# Mutating a helical minibinder against a YdhG-like domain-containing protein

The starting design was a 74-residue minibinder that laid two helices against a YdhG-like domain-containing protein.

Target: MTIAETIDDYIAKQNTWQSEQLAEFRKLVLSNDAVQEAWKWSVPVFLVEGKLVCAMSTFKDHIKFNFFQGASLHDQAGLFNSGLDSKQHRSINTSTGEVIDWPKLQQLVDEATTYAKGA

Starting design: SPEEEFDKIMDELMQEFISEVMDIAHKLLKKLLKNGEIKDDDEYNSEREFFWDKAEDAFDYIEKKLKKEFLKLV

Helix 1 reached the target's Trp41 and Gln88, while helix 2 ran from the target's Phe59 and Lys60 past Trp41 to the Ser86–His89 loop. All structures and changes in binding described here were computed, not measured. Each design was made from, and compared with, the best so far, called the parent. Mutated positions are always the binder's.

## Design 1: Gln15→Glu and Met22→Gln

Gln15 hydrogen-bonded to the target's Gln88, and Met22 lay against its Trp41. The variant's predicted affinity was lower than the parent's. Glu15 switched to the target's Gln69 and Gln22 stayed on Trp41, but the binder's Arg48 and Trp52 each lost a contact with that tryptophan. Disturbance there may explain the loss, though neither mutation was tested alone.

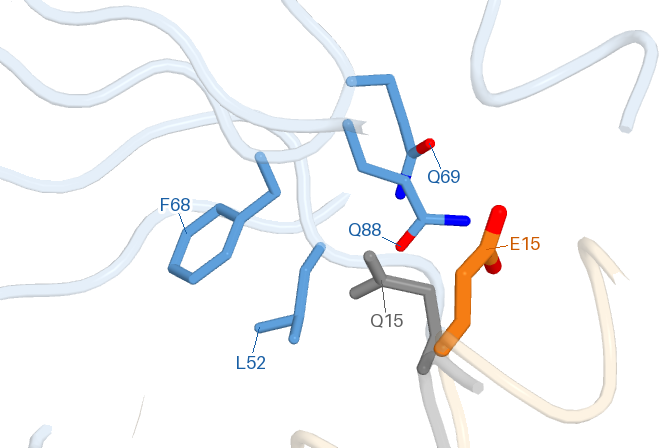
Gln15→Glu near the target's Gln69 and Gln88, with the old side chain gray, the new one orange and target residues blue. Only one of the repeated predictions is pictured each time, with dashes for its possible hydrogen bonds; the text follows the consensus of the predictions, so the two can differ.

## Design 2: Lys64→Tyr

The binder's Lys64 had no lasting contact with the target. After mutation, modelled affinity was about level with the parent's. The tyrosine found no partner either.

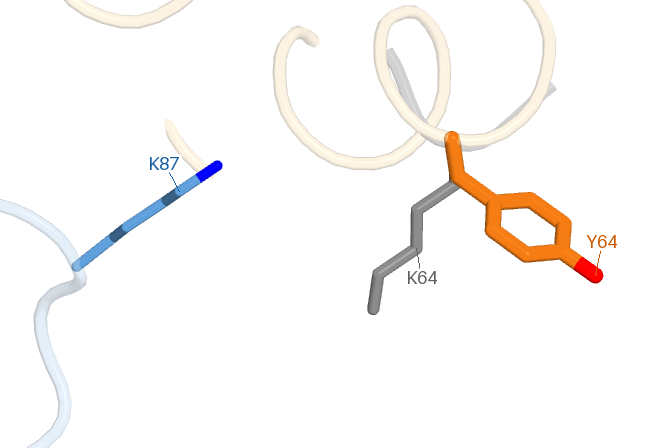
Lys64→Tyr with the target's Lys87.

## Design 3: Asn45→Asp

Asn45 hydrogen-bonded to the backbone of the target's Thr58 and rested on its Phe59. Aspartate made the design bind far worse in the prediction. It kept the packing but lost the hydrogen bond, probably because a carboxylate, unlike an amide, cannot donate one to a backbone carbonyl.

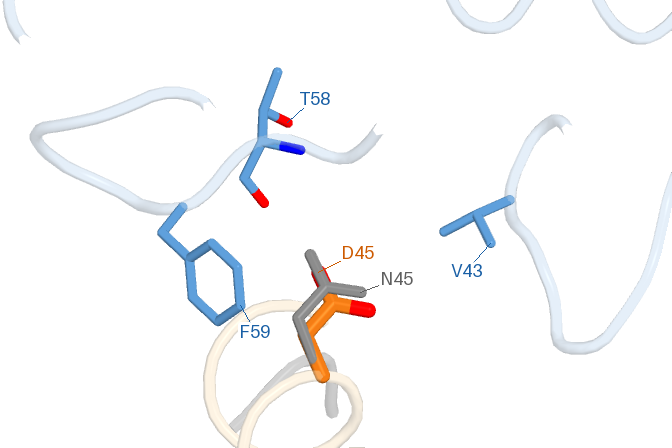
Asn45→Asp beside the target's Thr58 and Phe59.

## Design 4: Asp42→Gln

Asp42 touched the target's Phe59 and Lys60, bonding to the latter's backbone. Computed affinity was essentially unchanged. Glutamine bonded to the Phe59 backbone instead, apparently an even trade.

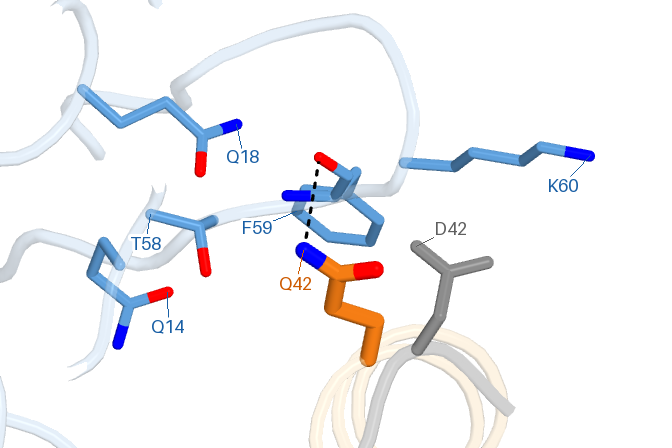
Asp42→Gln near the target's Phe59 and Lys60.

## Design 5: Trp52→Phe and Glu56→Ser

Trp52 contacted the target's Trp41 and Phe68, and Glu56 hydrogen-bonded to its Ser86. The pair brought a predicted gain in affinity and became the new parent. Phe52 sat against the target's Asn66, Phe68 and His89, while Ser56 only grazed the nearby loop. On helix 1, Asp11 gained a hydrogen bond to the target's Tyr115, and Gln15 moved to its Lys51 and Leu52. Smaller side chains may have let the binder settle differently.

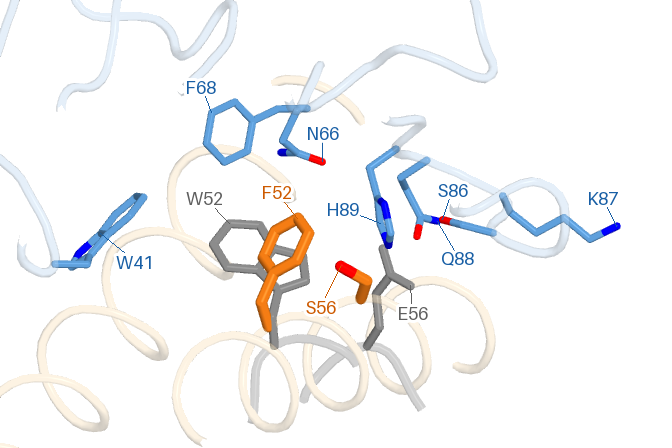
Trp52→Phe and Glu56→Ser among the target's Trp41, Phe68, Ser86 and His89.

## Design 6: Tyr44→Phe and Phe52→Trp

Tyr44 bonded to the backbone of the target's Trp41 and lay on its Ser42; Phe52 met its Asn66, Phe68 and His89. The variant was predicted to bind much like the parent. Trp52 kept the same partners, suggesting that either ring would serve. Phe44 lost the hydrogen bond along with the hydroxyl, perhaps offset by new bonds from the binder's His26 to Ser42.

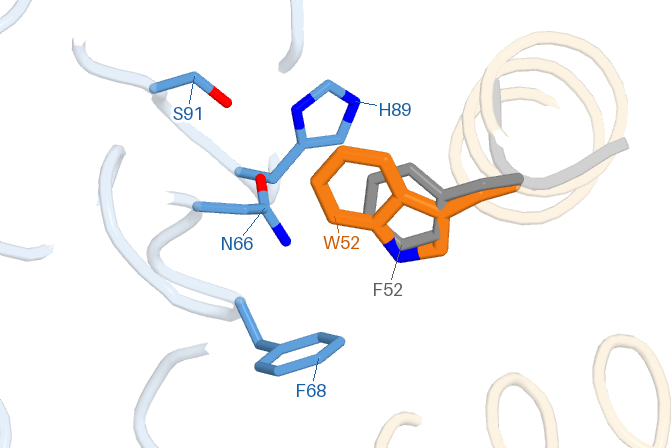
Phe52→Trp beside the target's Asn66, Phe68 and His89.

## Design 7: Lys8→Arg and Lys30→Arg

Lys8 had no regular partner, and Lys30 brushed the target's Ser42. Modelled affinity stayed about the same. Arg8 skimmed the target's Ala119 and Arg30 hydrogen-bonded to Ser42, peripheral contacts that seemed to add little.

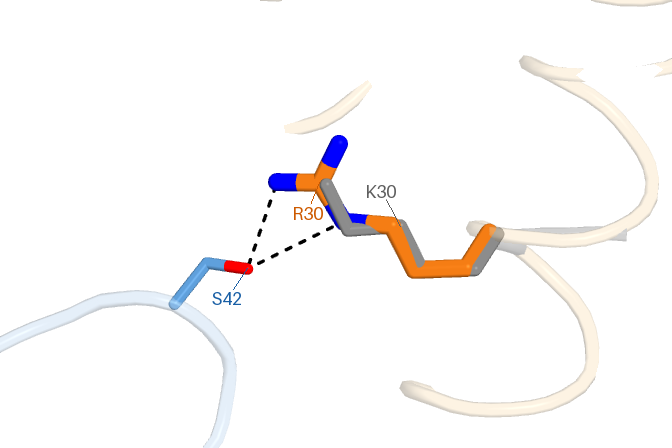
Lys30→Arg with the target's Ser42.

## Design 8: Met14→Phe

Met14 lay against the target's Gln69 and Gln88. Phenylalanine improved predicted binding and was carried forward. The ring packed against Gln88, as the binder's Phe59 now did too, while its Ser56 and Asp60 gained hydrogen bonds to the target's His89 and Lys87 backbone, respectively. A rigid, flat side chain plausibly seated the binder better against this loop.

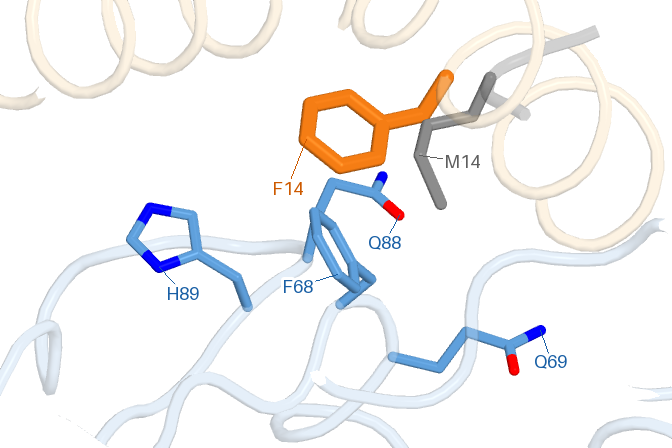
Met14→Phe near the target's Gln69, Gln88 and His89.

## Design 9: Asp11→Asn and Phe59→Leu

Asp11 hydrogen-bonded to the target's Tyr115, and the binder's Phe59 touched the target's Gln88. Computed affinity was comparable to the parent's. Leu59 fell out of contact, but Asn11 bonded to the target's Gln69 and Gln88, and the binder's Phe14 reached the target's Phe68 and His89. Gains and losses may have cancelled.

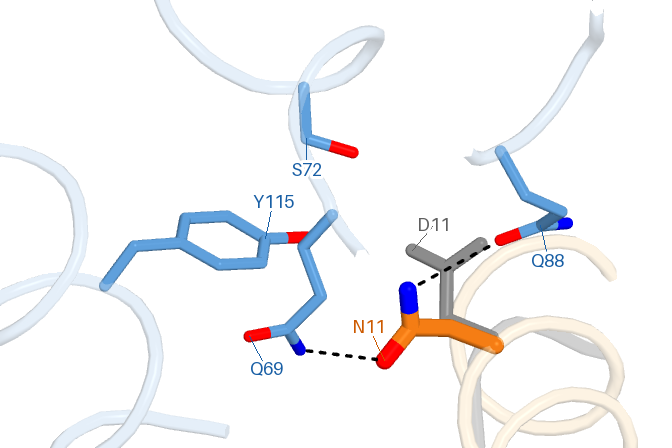
Asp11→Asn among the target's Gln69, Gln88 and Tyr115.

## Design 10: Phe14→Lys and Glu49→Arg

Phe14 packed against the target's Gln88; Glu49 lay on the target's Phe59 and formed a salt bridge with its Lys64. Predicted affinity fell sharply. The variant could not be placed reliably, so its contacts were unknown. Arginine facing a lysine could be repulsive, and lysine is a poor substitute for a ring, but the two effects could not be separated.

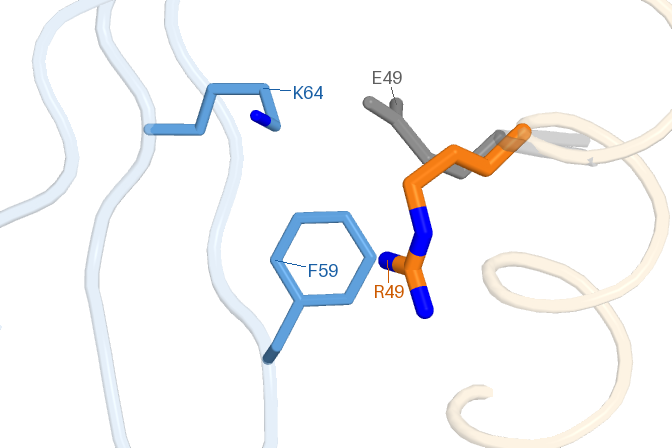
Glu49→Arg, laid onto the parent's pose, with the target's Phe59 and Lys64.

## Design 11: Asp23→Lys and Asp41→Gln

Asp23 hydrogen-bonded to the target's Trp41, and Asp41 lightly touched its Lys13. Together the mutations made modelled binding much worse. Gln41 made no consistent contact, Lys23 merely grazed Trp41, and the binder's Tyr44 and Arg48 lost their bonds to that tryptophan's backbone. Lysine cannot accept a hydrogen bond from an indole, a likely cause, although Gln41 may have contributed.

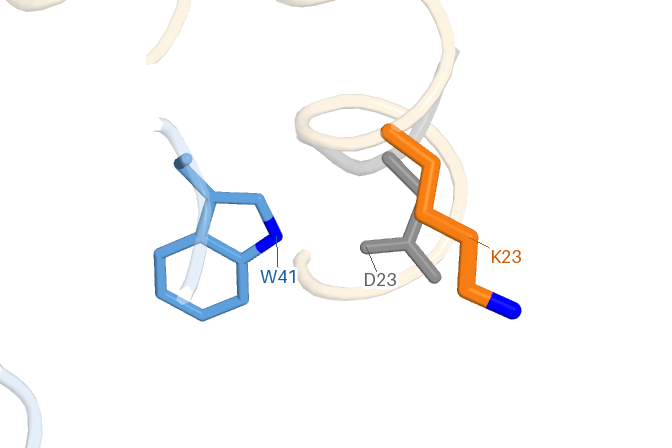
Asp23→Lys with the target's Trp41.

## Design 12: Glu49→Leu and Phe59→Leu

Glu49 paired with the target's Lys64 and touched its Phe59, while the binder's own Phe59 met the target's Gln88. Predicted affinity was close to the parent's. Leu59 again lost contact, but Leu49 still packed against both of the glutamate's partners. The salt bridge therefore looked dispensable, provided packing remained.

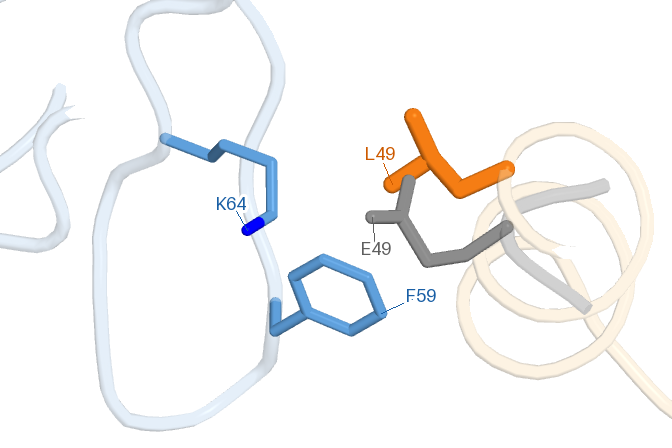
Glu49→Leu beside the target's Phe59 and Lys64.

## Design 13: Gln15→Leu and Lys30→Ile

Gln15 touched the target's Leu52 and bonded to its backbone; Lys30 now hydrogen-bonded to the target's Ser42. The variant showed a computed gain in affinity and replaced the parent. Leu15 packed against the target's Gln69, Ile30 scarcely reached Ser42, and the binder's Asp11 added contacts with Gln69 and the target's Tyr115. Nonpolar packing may have suited this patch better, but neither mutation could be credited alone.

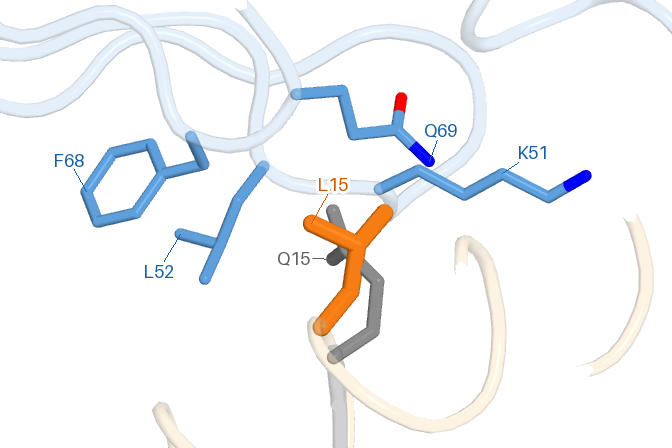
Gln15→Leu near the target's Leu52 and Gln69.

## Design 14: Lys8→Arg and Ser46→Glu

Lys8 brushed the target's Gly118 and Ala119, and Ser46 had no stable contact. The mutations made little difference to predicted binding. Arg8 hydrogen-bonded to the target's Tyr115 and packed against Ala119, while Glu46 reached the target's Phe59. The contacts did not explain the lack of gain.

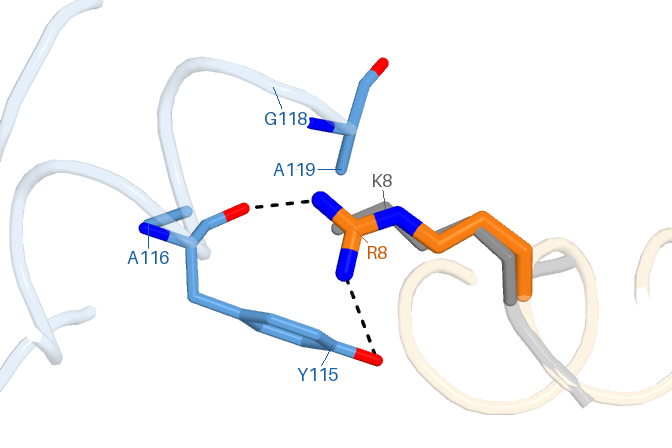
Lys8→Arg near the target's Tyr115 and Ala119.

## Design 15: Met10→Phe and Phe52→Gly

Met10 just reached the target's Gln88, and Phe52 packed against its Phe68 and His89. Modelled affinity was lower than the parent's. Neither new residue held a contact, and the binder's Arg48 stopped packing against the target's Trp41. Glycine probably left a gap and loosened the helix, though Phe10 could share the responsibility.

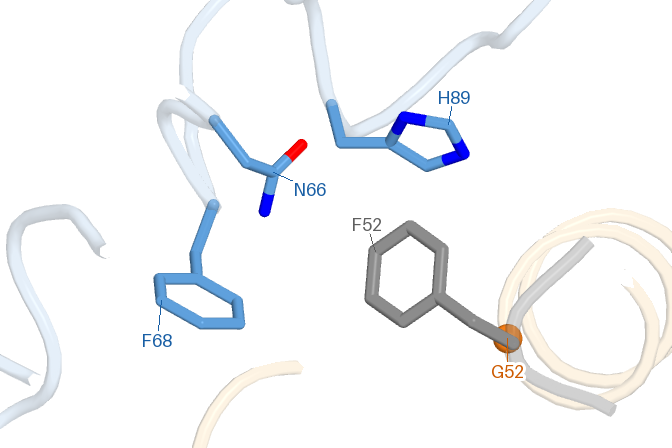
Phe52→Gly beside the target's Phe68 and His89.

## Design 16: Glu12→Asn

Glu12 formed a salt bridge with the target's Lys51. After mutation, predicted affinity roughly matched the parent's. Asn12 touched the target's Ala119 instead, suggesting that the charge pair had been worth little.

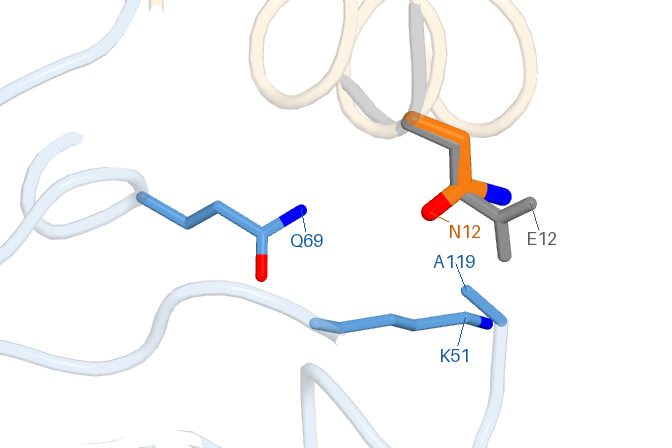
Glu12→Asn with the target's Lys51 and Ala119.

## Design 17: Ser19→Thr

Ser19 made glancing contact with the target's Lys40, Trp41 and Leu52. Threonine left computed binding about where it was. It packed against Trp41, but one extra methyl group was apparently too little to matter.

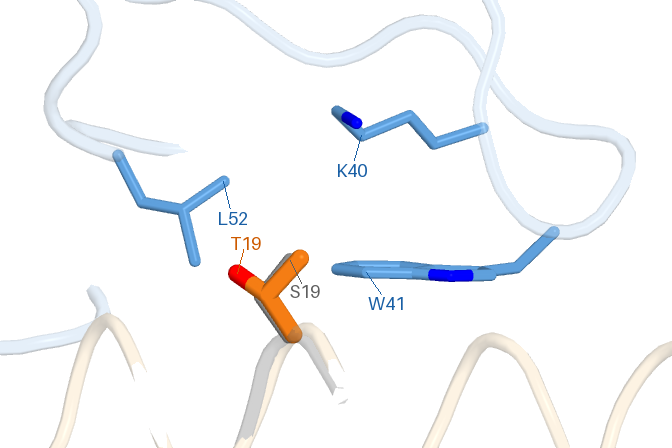
Ser19→Thr among the target's Lys40, Trp41 and Leu52.

## The final design and what the target wants

Design 13 was the best overall. It carried Met14→Phe, Gln15→Leu, Lys30→Ile, Trp52→Phe and Glu56→Ser, had a confidently modelled interface, and was predicted to bind far better than the start.

Final design: SPEEEFDKIMDELFLEFISEVMDIAHKLLIKLLKNGEIKDDDEYNSEREFFFDKASDAFDYIEKKLKKEFLKLV

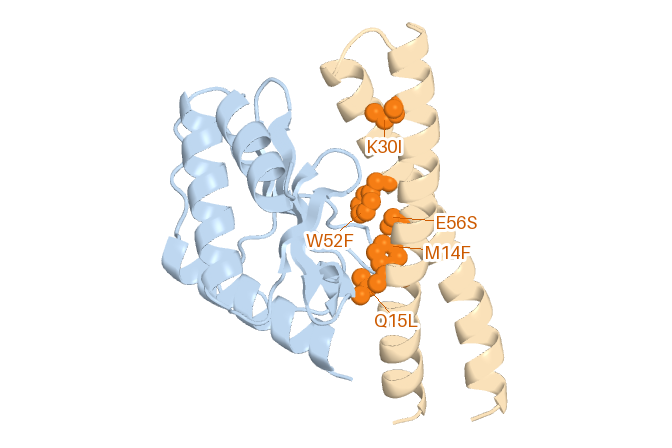
The final complex, with the target pale blue, the binder pale orange and side chains that differ from the start as orange spheres.

The predictions favored keeping the target's Trp41 surrounded, with packing from the binder's Met22, His26 and Arg48 and hydrogen bonds from Asp23, Arg48 and, less critically, Tyr44. At binder position 45, beside the target's Thr58 and Phe59, they strongly preferred the neutral amide to aspartate, although its Thr58 bond was absent from the final model.

Around the target's Phe68, Gln69 and Ser86–His89 loop, they favored phenylalanine at binder position 14 and an aromatic ring at 52. Leucine at 15 and a small, polar serine at 56 also featured, each introduced as part of a pair. Position 49 accepted glutamate or leucine, and added contacts at 8, 19 and 46 brought no predicted benefit.

Besides Asp45, the predictions argued against positive charge at binder positions 14, 23 and 49, glycine at 52, and Glu15 combined with Gln22, though all of these were tested only in double mutants.